Student: What is the starting design, and how does it sit on its target?

Tutor: It is an 83-residue minibinder against a YxiJ-like protein from Bacillales.

Target: MALSLGPGLLPACRKSIRRAFIRYMDERRWKMEAFDPEEFHHYWRSYVIFETELFDELPKSLRADAQFSSMLAQLINETVSGVMEEPPSEDLIAEIEWMQEKLDTQYQYACRSEATYVHSLLTGRLK

Starting binder: MKKKSSSSSSSNDELYEEVFRLVIKFLSGKIDIEEAKEKFEEKKEELAKNETIKKDIIRVLEWNADESGNPDYKELAKFIESL

Structure prediction before any mutation:
Amino acid sequence: MALSLGPGLLPACRKSIRRAFIRYMDERRWKMEAFDPEEFHHYWRSYVIFETELFDELPKSLRADAQFSSMLAQLINETVSGVMEEPPSEDLIAEIEWMQEKLDTQYQYACRSEATYVHSLLTGRLK
Amino acid sequence: MKKKSSSSSSSNDELYEEVFRLVIKFLSGKIDIEEAKEKFEEKKEELAKNETIKKDIIRVLEWNADESGNPDYKELAKFIESL
Repeated sequence: MALSLGPGLLPACRKSIRRAFIRYMDERRWKMEAFDPEEFHHYWRSYVIFETELFDELPKSLRADAQFSSMLAQLINETVSGVMEEPPSEDLIAEIEWMQEKLDTQYQYACRSEATYVHSLLTGRLK
Repeated sequence: MKKKSSSSSSSNDELYEEVFRLVIKFLSGKIDIEEAKEKFEEKKEELAKNETIKKDIIRVLEWNADESGNPDYKELAKFIESL
């Protein structure tokens, strides 16, 4: 099996992937046809350096290692899948559907992060 | 979301966002190295005033070069370092 990042660094990488992915999809209004997995891998690496201090914690010898790169790609894909599979809470759904009735809209959403984006969009329209 | 550097200026936030998007366009192959050099050259004076942003661009390019072996990534990093 591939090398692991260790217990402290692995959660930090997952967190950065999750945050980067949500920002990436927010910018694309959660249109799935705009999601480009190869582009997102570059996006995440840039996000790590520009938005976090995580890069300084990565061992330099691992940065060019092909097995490590493959493991990172797998971690990215698994984390993205997790975001996409996480359901919104009942409270979030109820708030969205109340706003949609008042606005006479029918925005679709599947995962919690997409629902959160839709909630923010609807909140802005009600104000 | 945490930022690496403390930035409260709207012009620094704009530069940060512009170079972030520019780097992504280059790494994704949407612009070639000559176009990337031109666009970063246009920002030469802003980058000279902002060593943290300049360093971050170089680090992103070098990390992706280490991963892929693409010589254009290292070439662009050297170009930006010279600005």

The binder's first and third helices lie against a mostly helical site. From the first, Phe20 meets the target's Tyr43, Ser46, Tyr47 and Phe50. From the third, Val60 touches the target's Ile49 and Phe50, while Trp63 nestles among its Trp44, Arg45, Val48, Ile49, Phe55, Leu58 and Arg63. Every structure and outcome here is a model's prediction, not a laboratory measurement.

Student: How does the candidate Leu27Ala/Trp63Phe/Glu67Pro fare?

Tutor: It scores far below the start, with no reliable placement on the target. Phenylalanine may underfill the tryptophan's site, and proline may disturb the third helix, but their effects can't be separated.

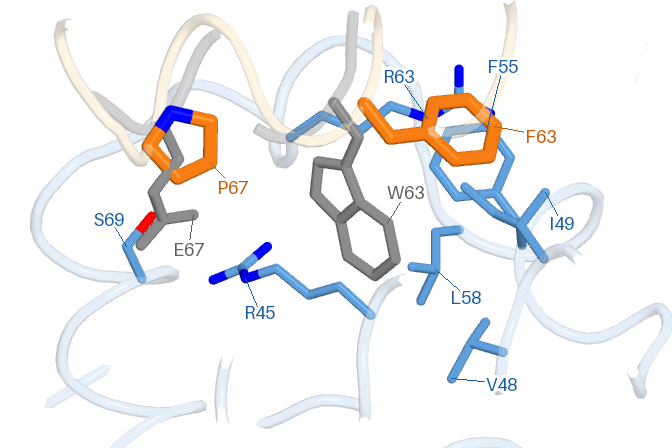
Trp63Phe/Glu67Pro overlaid on the earlier pose near target Arg45, Ile49 and Phe55, with old side chains gray, new ones orange and target residues blue. Here and below, any dashes link polar atoms that lie close in one sampled model; the text follows the consensus of the predictions, so the two can differ.

Student: What about Leu27Thr/Asp56Asn?

Tutor: It is far more likely to bind, by the model, and becomes the current lead. Both positions keep their partners: the target's His42 for Thr27, its Ile49 and Phe50 for Asn56. Neutral asparagine may suit that greasy surface better than aspartate, though neither replacement is isolated. Binder Asp66 also gains a salt bridge to target Arg63.

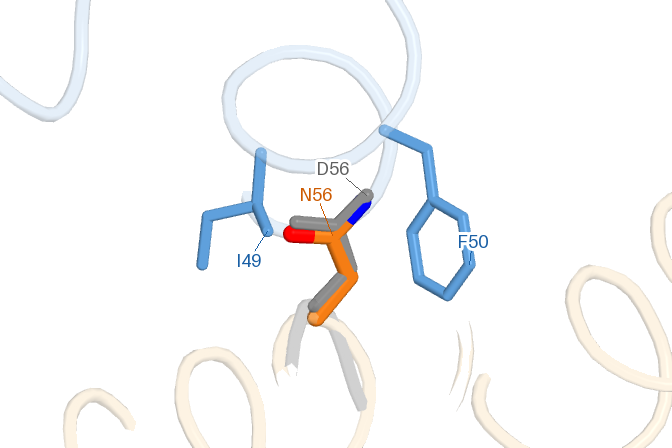
Asp56Asn beside target Ile49 and Phe50.

Student: And Asn56Val/Trp63Tyr?

Tutor: This falls far below the current lead. The model cannot place it with confidence, so its contacts are unknown. Tyrosine, smaller and carrying a hydroxyl, may substitute poorly for tryptophan, though the valine could also matter.

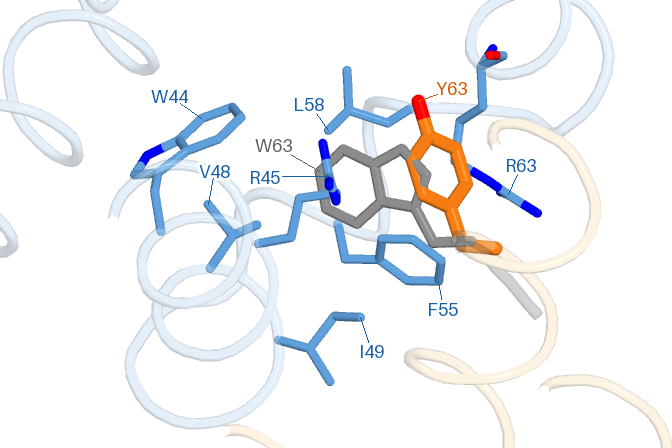
Trp63Tyr overlaid on the earlier pose near target Trp44, Val48 and Phe55.

Student: What does Met1Asn/Lys3Val/Asn64Glu do?

Tutor: It scores above the current lead and takes its place, with all three replacements carried forward. Glu64 retains the hydrogen bond to target His42, now presses against His42 and Arg45, and takes over the Arg45 salt bridge from binder Glu67. That plausibly explains the gain, since binder positions 1 and 3 make no lasting contact, but it isn't tested alone.

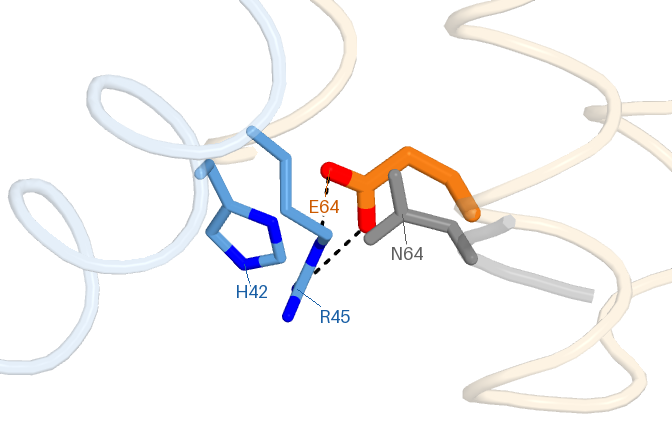
Asn64Glu beside target His42 and Arg45.

Student: How about Phe20Leu/Glu64Gln?

Tutor: By the model, it is far less likely to bind. Phe20 reaches the target's Arg23, Tyr43, Ser46, Tyr47 and Phe50, whereas leucine keeps only Ser46. Gln64 still hydrogen-bonds to target His42 but has no charge to pair with Arg45. Either loss could be costly.

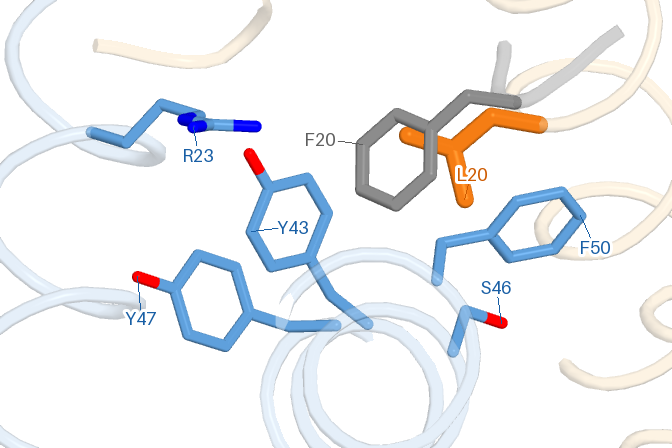
Phe20Leu near target Tyr43, Ser46, Tyr47 and Phe50.

Student: Where does Val19Ser/Ile57Val/Glu67Leu land?

Tutor: About level with the current lead, which stays. Ser19 and Val57 both touch target Phe50, and Leu67 rests on target Arg45 as the glutamate does. Binder Asp66 loses its salt bridges without evident cost, suggesting they are dispensable.

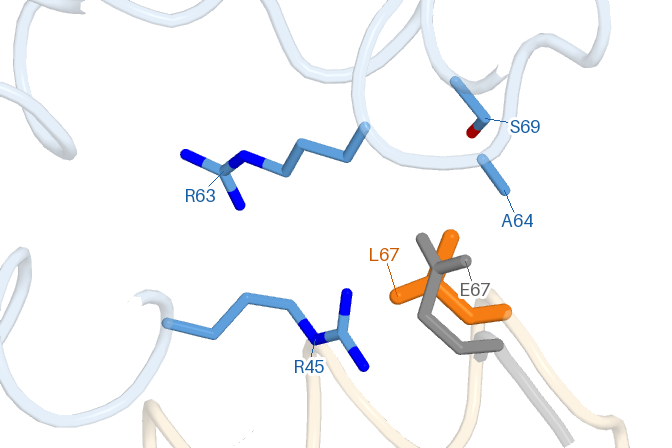
Glu67Leu near target Arg45, Arg63 and Ala64.

Student: And Ser28Val/Glu67Pro?

Tutor: That scores below the current lead. Val28 makes fuller contact with the target's Glu39 and His42 than serine, but Pro67 only grazes its Arg45, and binder Thr27 loses its backbone hydrogen bond to His42. Proline and valine are both poor helix formers, which may contribute.

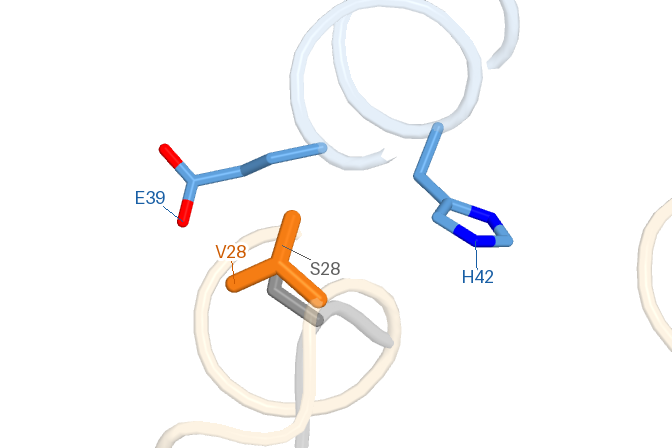
Ser28Val beside target Glu39 and His42.

Student: What happens with Tyr16Ala/Arg59Phe?

Tutor: The score hardly moves. Alanine gives up the tyrosine's hydrogen bonds to target Glu51 and the Phe50 backbone. Phe59 loses the salt bridge to target Asp56, but stays on Ile49 and reaches Arg63. Those polar links appear optional, unless new contacts compensate.

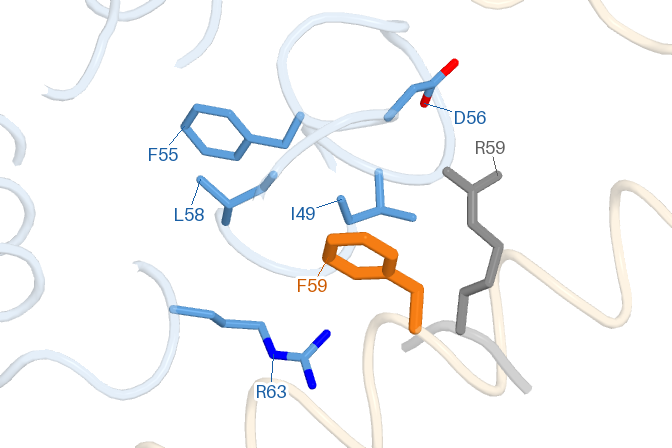
Arg59Phe near target Ile49, Phe55, Asp56 and Arg63.

Student: What of Phe20Lys/Thr27Glu/Arg59Asn?

Tutor: It comes in far below the current lead. Lys20 loses the aromatic contacts and puts a positive charge near target Arg23, making it the likeliest cause. Glu27 still holds the target's His42, and Asn59 its Ile49 and Phe55, though the salt bridge to target Asp56 goes.

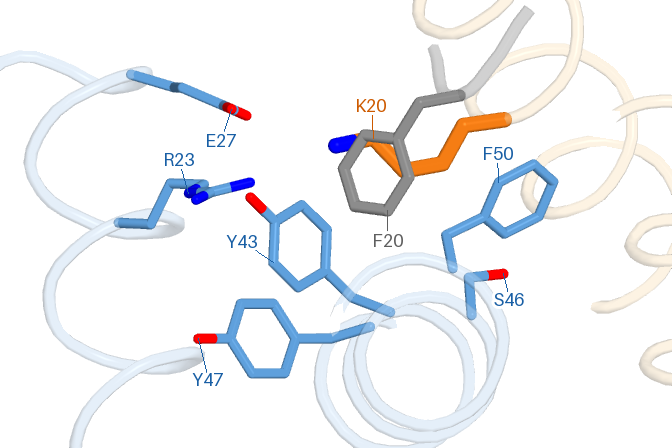
Phe20Lys near target Arg23, Tyr43, Ser46 and Phe50.

Student: How does Tyr16His/Phe20Ser/Glu64Arg compare?

Tutor: The model finds it much less likely to bind. Little Ser20 only brushes the target's Ser46 and Phe50, and Arg64 faces target Arg45 with a like charge in place of a salt bridge. His16 stays against target Phe50 without hydrogen bonds. Lost packing and repulsion probably both count.

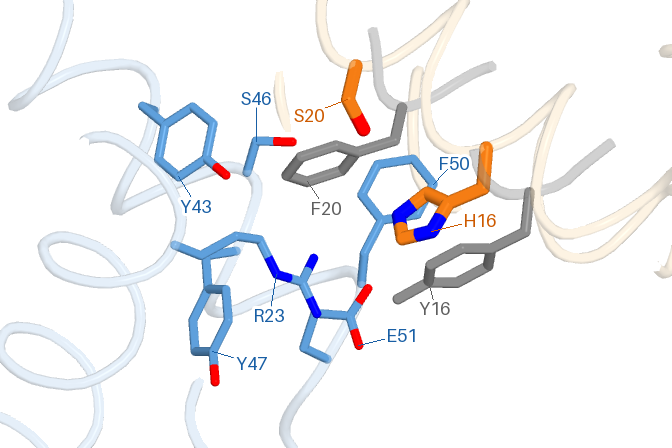
Phe20Ser/Tyr16His near target Tyr43, Ser46, Phe50 and Glu51.

Student: And Phe20Tyr/Trp63Phe?

Tutor: It scores far below the current lead, and no trustworthy pose emerges. Both positions remain aromatic, so a ring alone seems insufficient. The added hydroxyl, the smaller ring or both could be responsible.

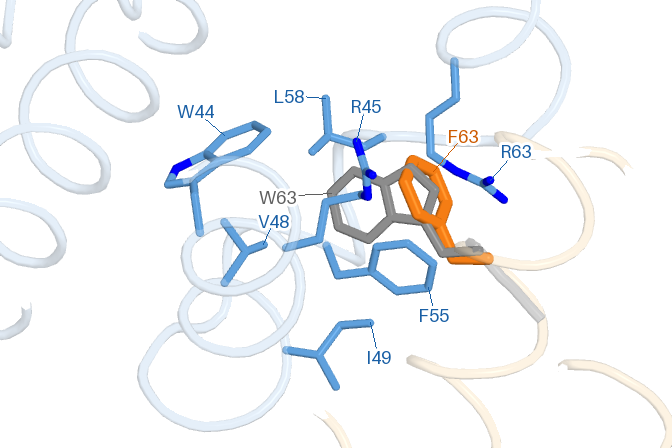
Trp63Phe overlaid on the earlier pose near target Trp44, Ile49 and Phe55.

Student: What comes of Ile57Val/Val60Ala/Glu64Tyr?

Tutor: A large drop in predicted likelihood of binding. Ala60 loses the valine's contact with target Phe50 and scarcely reaches Ser46 and Ile49, perhaps leaving a gap. Tyr64 hydrogen-bonds to target Ser46 and the His42 backbone, but forfeits the Arg45 salt bridge. Val57, like the isoleucine, just skims target Phe50.

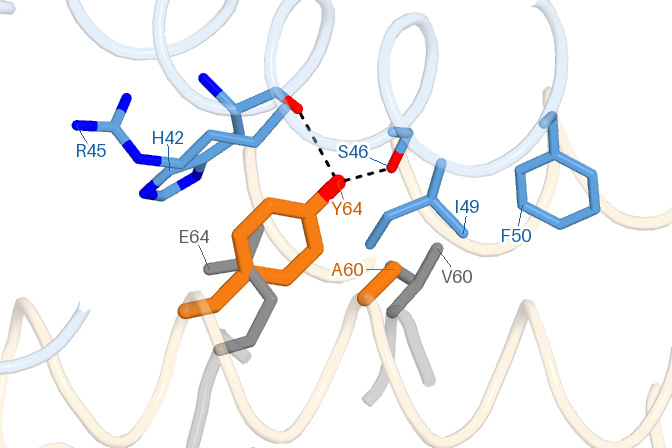
Glu64Tyr/Val60Ala near target His42, Arg45, Ser46 and Ile49.

Student: What about Val19Asp/Ile24Tyr?

Tutor: It ends up far below the current lead. Tyr24 adds hydrogen bonds to the target's Arg28 and Glu39 but leaves its Ser46, while Asp19 nearly loses hold of target Phe50. A charge beside that ring may be unwelcome, or the bulky tyrosine may shift the fit.

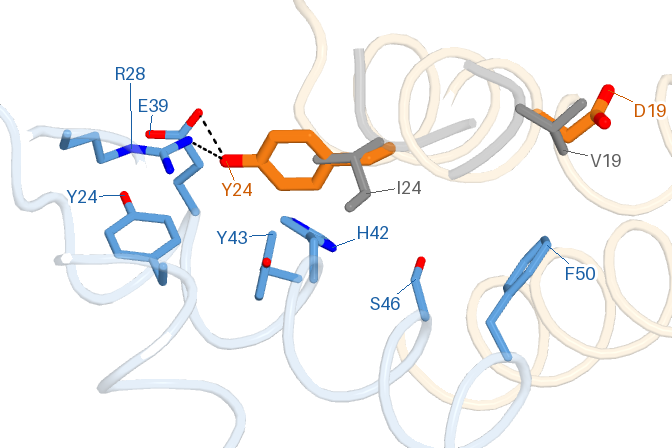
Ile24Tyr/Val19Asp near target Arg28, Glu39, Tyr43 and Phe50.

Student: How does Tyr16Ser/Asp66Glu/Glu67Leu do?

Tutor: It roughly ties with the current lead. Ser16 lacks the tyrosine's hydrogen bonds, Glu66 lacks the aspartate's salt bridges to the target's Lys60 and Arg63, and Leu67 lies against its Arg45 and Ala64. Again these outer polar contacts look expendable.

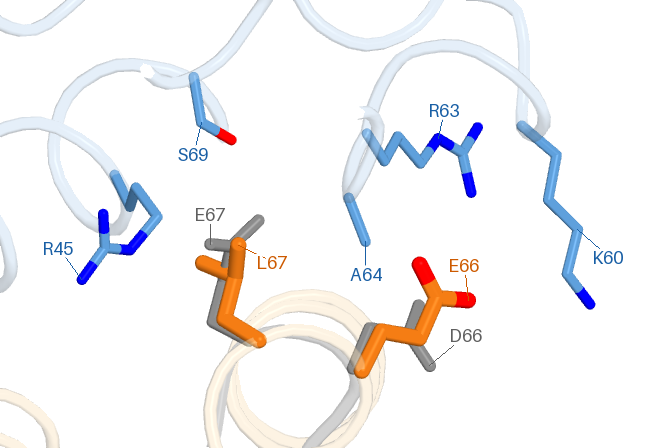
Glu67Leu/Asp66Glu near target Arg45, Lys60, Arg63 and Ala64.

Student: And Ile24Val/Thr27Leu?

Tutor: The score is essentially unchanged. Val24 stays on the target's Tyr43, trading its Ser46 for Glu39, and Leu27 preserves the packing and backbone hydrogen bond with its His42. Since restoring leucine costs little here, Asn56 may account for more of the earlier gain than Thr27.

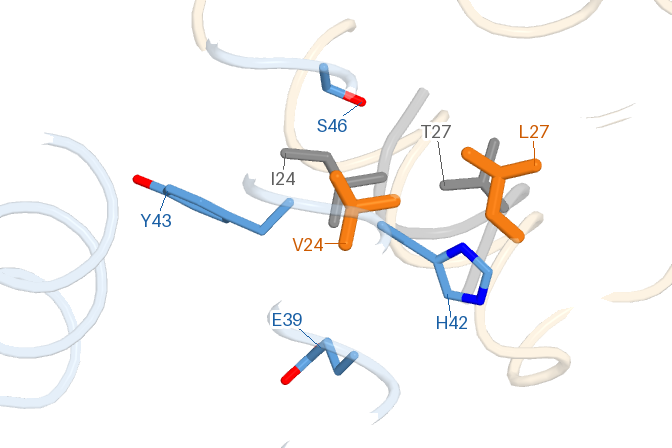
Ile24Val/Thr27Leu near target Glu39, His42, Tyr43 and Ser46.

Student: What does the model make of Phe20Val/Asn56Tyr?

Tutor: It is far less likely to bind. Val20 retains only target Phe50, while Tyr56 touches the target's Ile49 and Phe50 just as asparagine does. That points toward position 20, where a small hydrophobic side chain apparently cannot stand in for the ring.

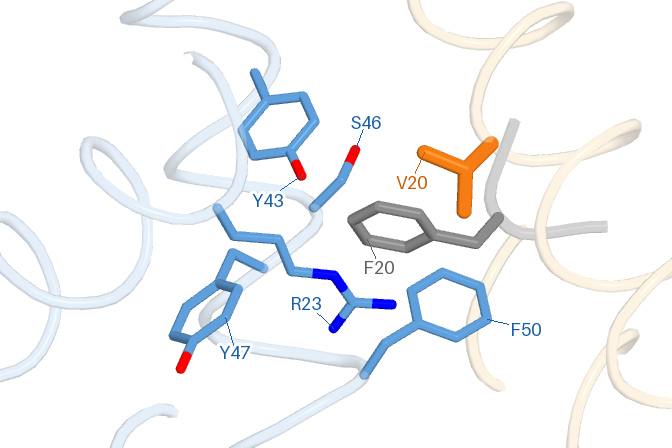
Phe20Val near target Tyr43, Ser46, Tyr47 and Phe50.

Student: And Arg21Ala/Ile24Thr/Arg59Glu?

Tutor: It scores about the same as the current lead. Ala21 and Glu59 give up salt bridges to the target's Glu27 and Asp56, respectively. Glu59 still lies on target Ile49 and Phe55, and Thr24 on target Tyr43, so packing may matter more here than charge.

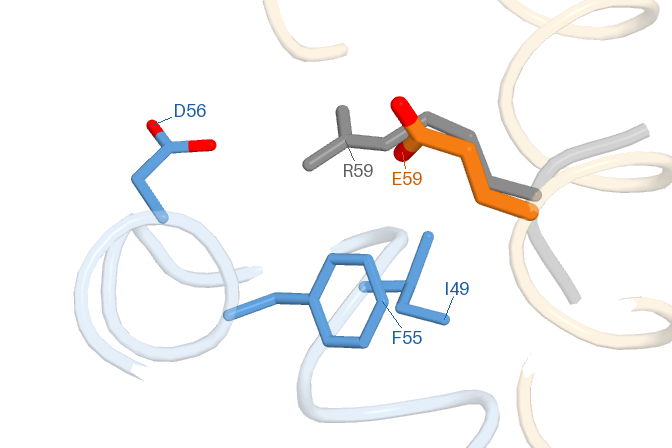
Arg59Glu beside target Ile49, Phe55 and Asp56.

Student: Which design is best overall?

Tutor: The one carrying Met1Asn/Lys3Val/Leu27Thr/Asp56Asn/Asn64Glu. It scores far above the start, with a confidently predicted interface.

Final binder: NKVKSSSSSSSNDELYEEVFRLVIKFTSGKIDIEEAKEKFEEKKEELAKNETIKKNIIRVLEWEADESGNPDYKELAKFIESL

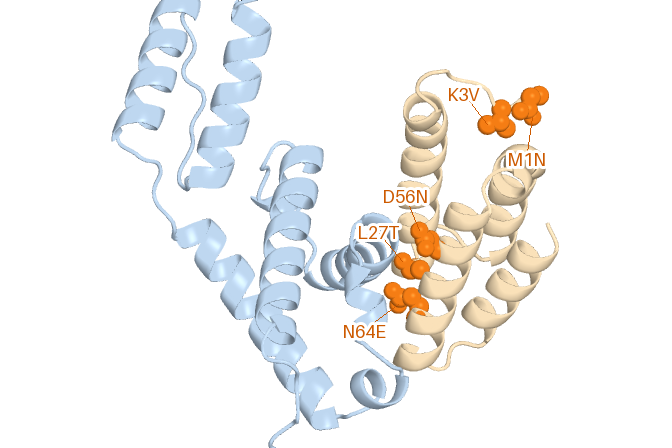
The final complex, with the target pale blue, the binder pale orange and side chains that differ from the start as orange spheres.

Student: So what does this target want from a binder?

Tutor: The predictions favor two aromatic anchors: Phe20 against the target's Tyr43, Tyr47 and Phe50, and Trp63 in the hollow around its Trp44, Val48, Ile49 and Phe55. Every candidate altering either scores far lower, though always with other replacements present.

Around them, the model prefers Val60 over target Ile49 and Phe50, neutral Asn56 on the same patch, and acidic Glu64 joining target His42 and Arg45. Binder position 24 accepts a compact branched side chain, and position 27 threonine or leucine, with its backbone bonded to target His42. Binder positions 16, 21, 59 and 66 appear forgiving.

The predictions argue against shrinking or swapping the anchors, trimming Val60 or removing the negative charge of Glu64. More tentatively, they discourage aspartate at binder position 19, a bulky ring at 24 and proline at 67.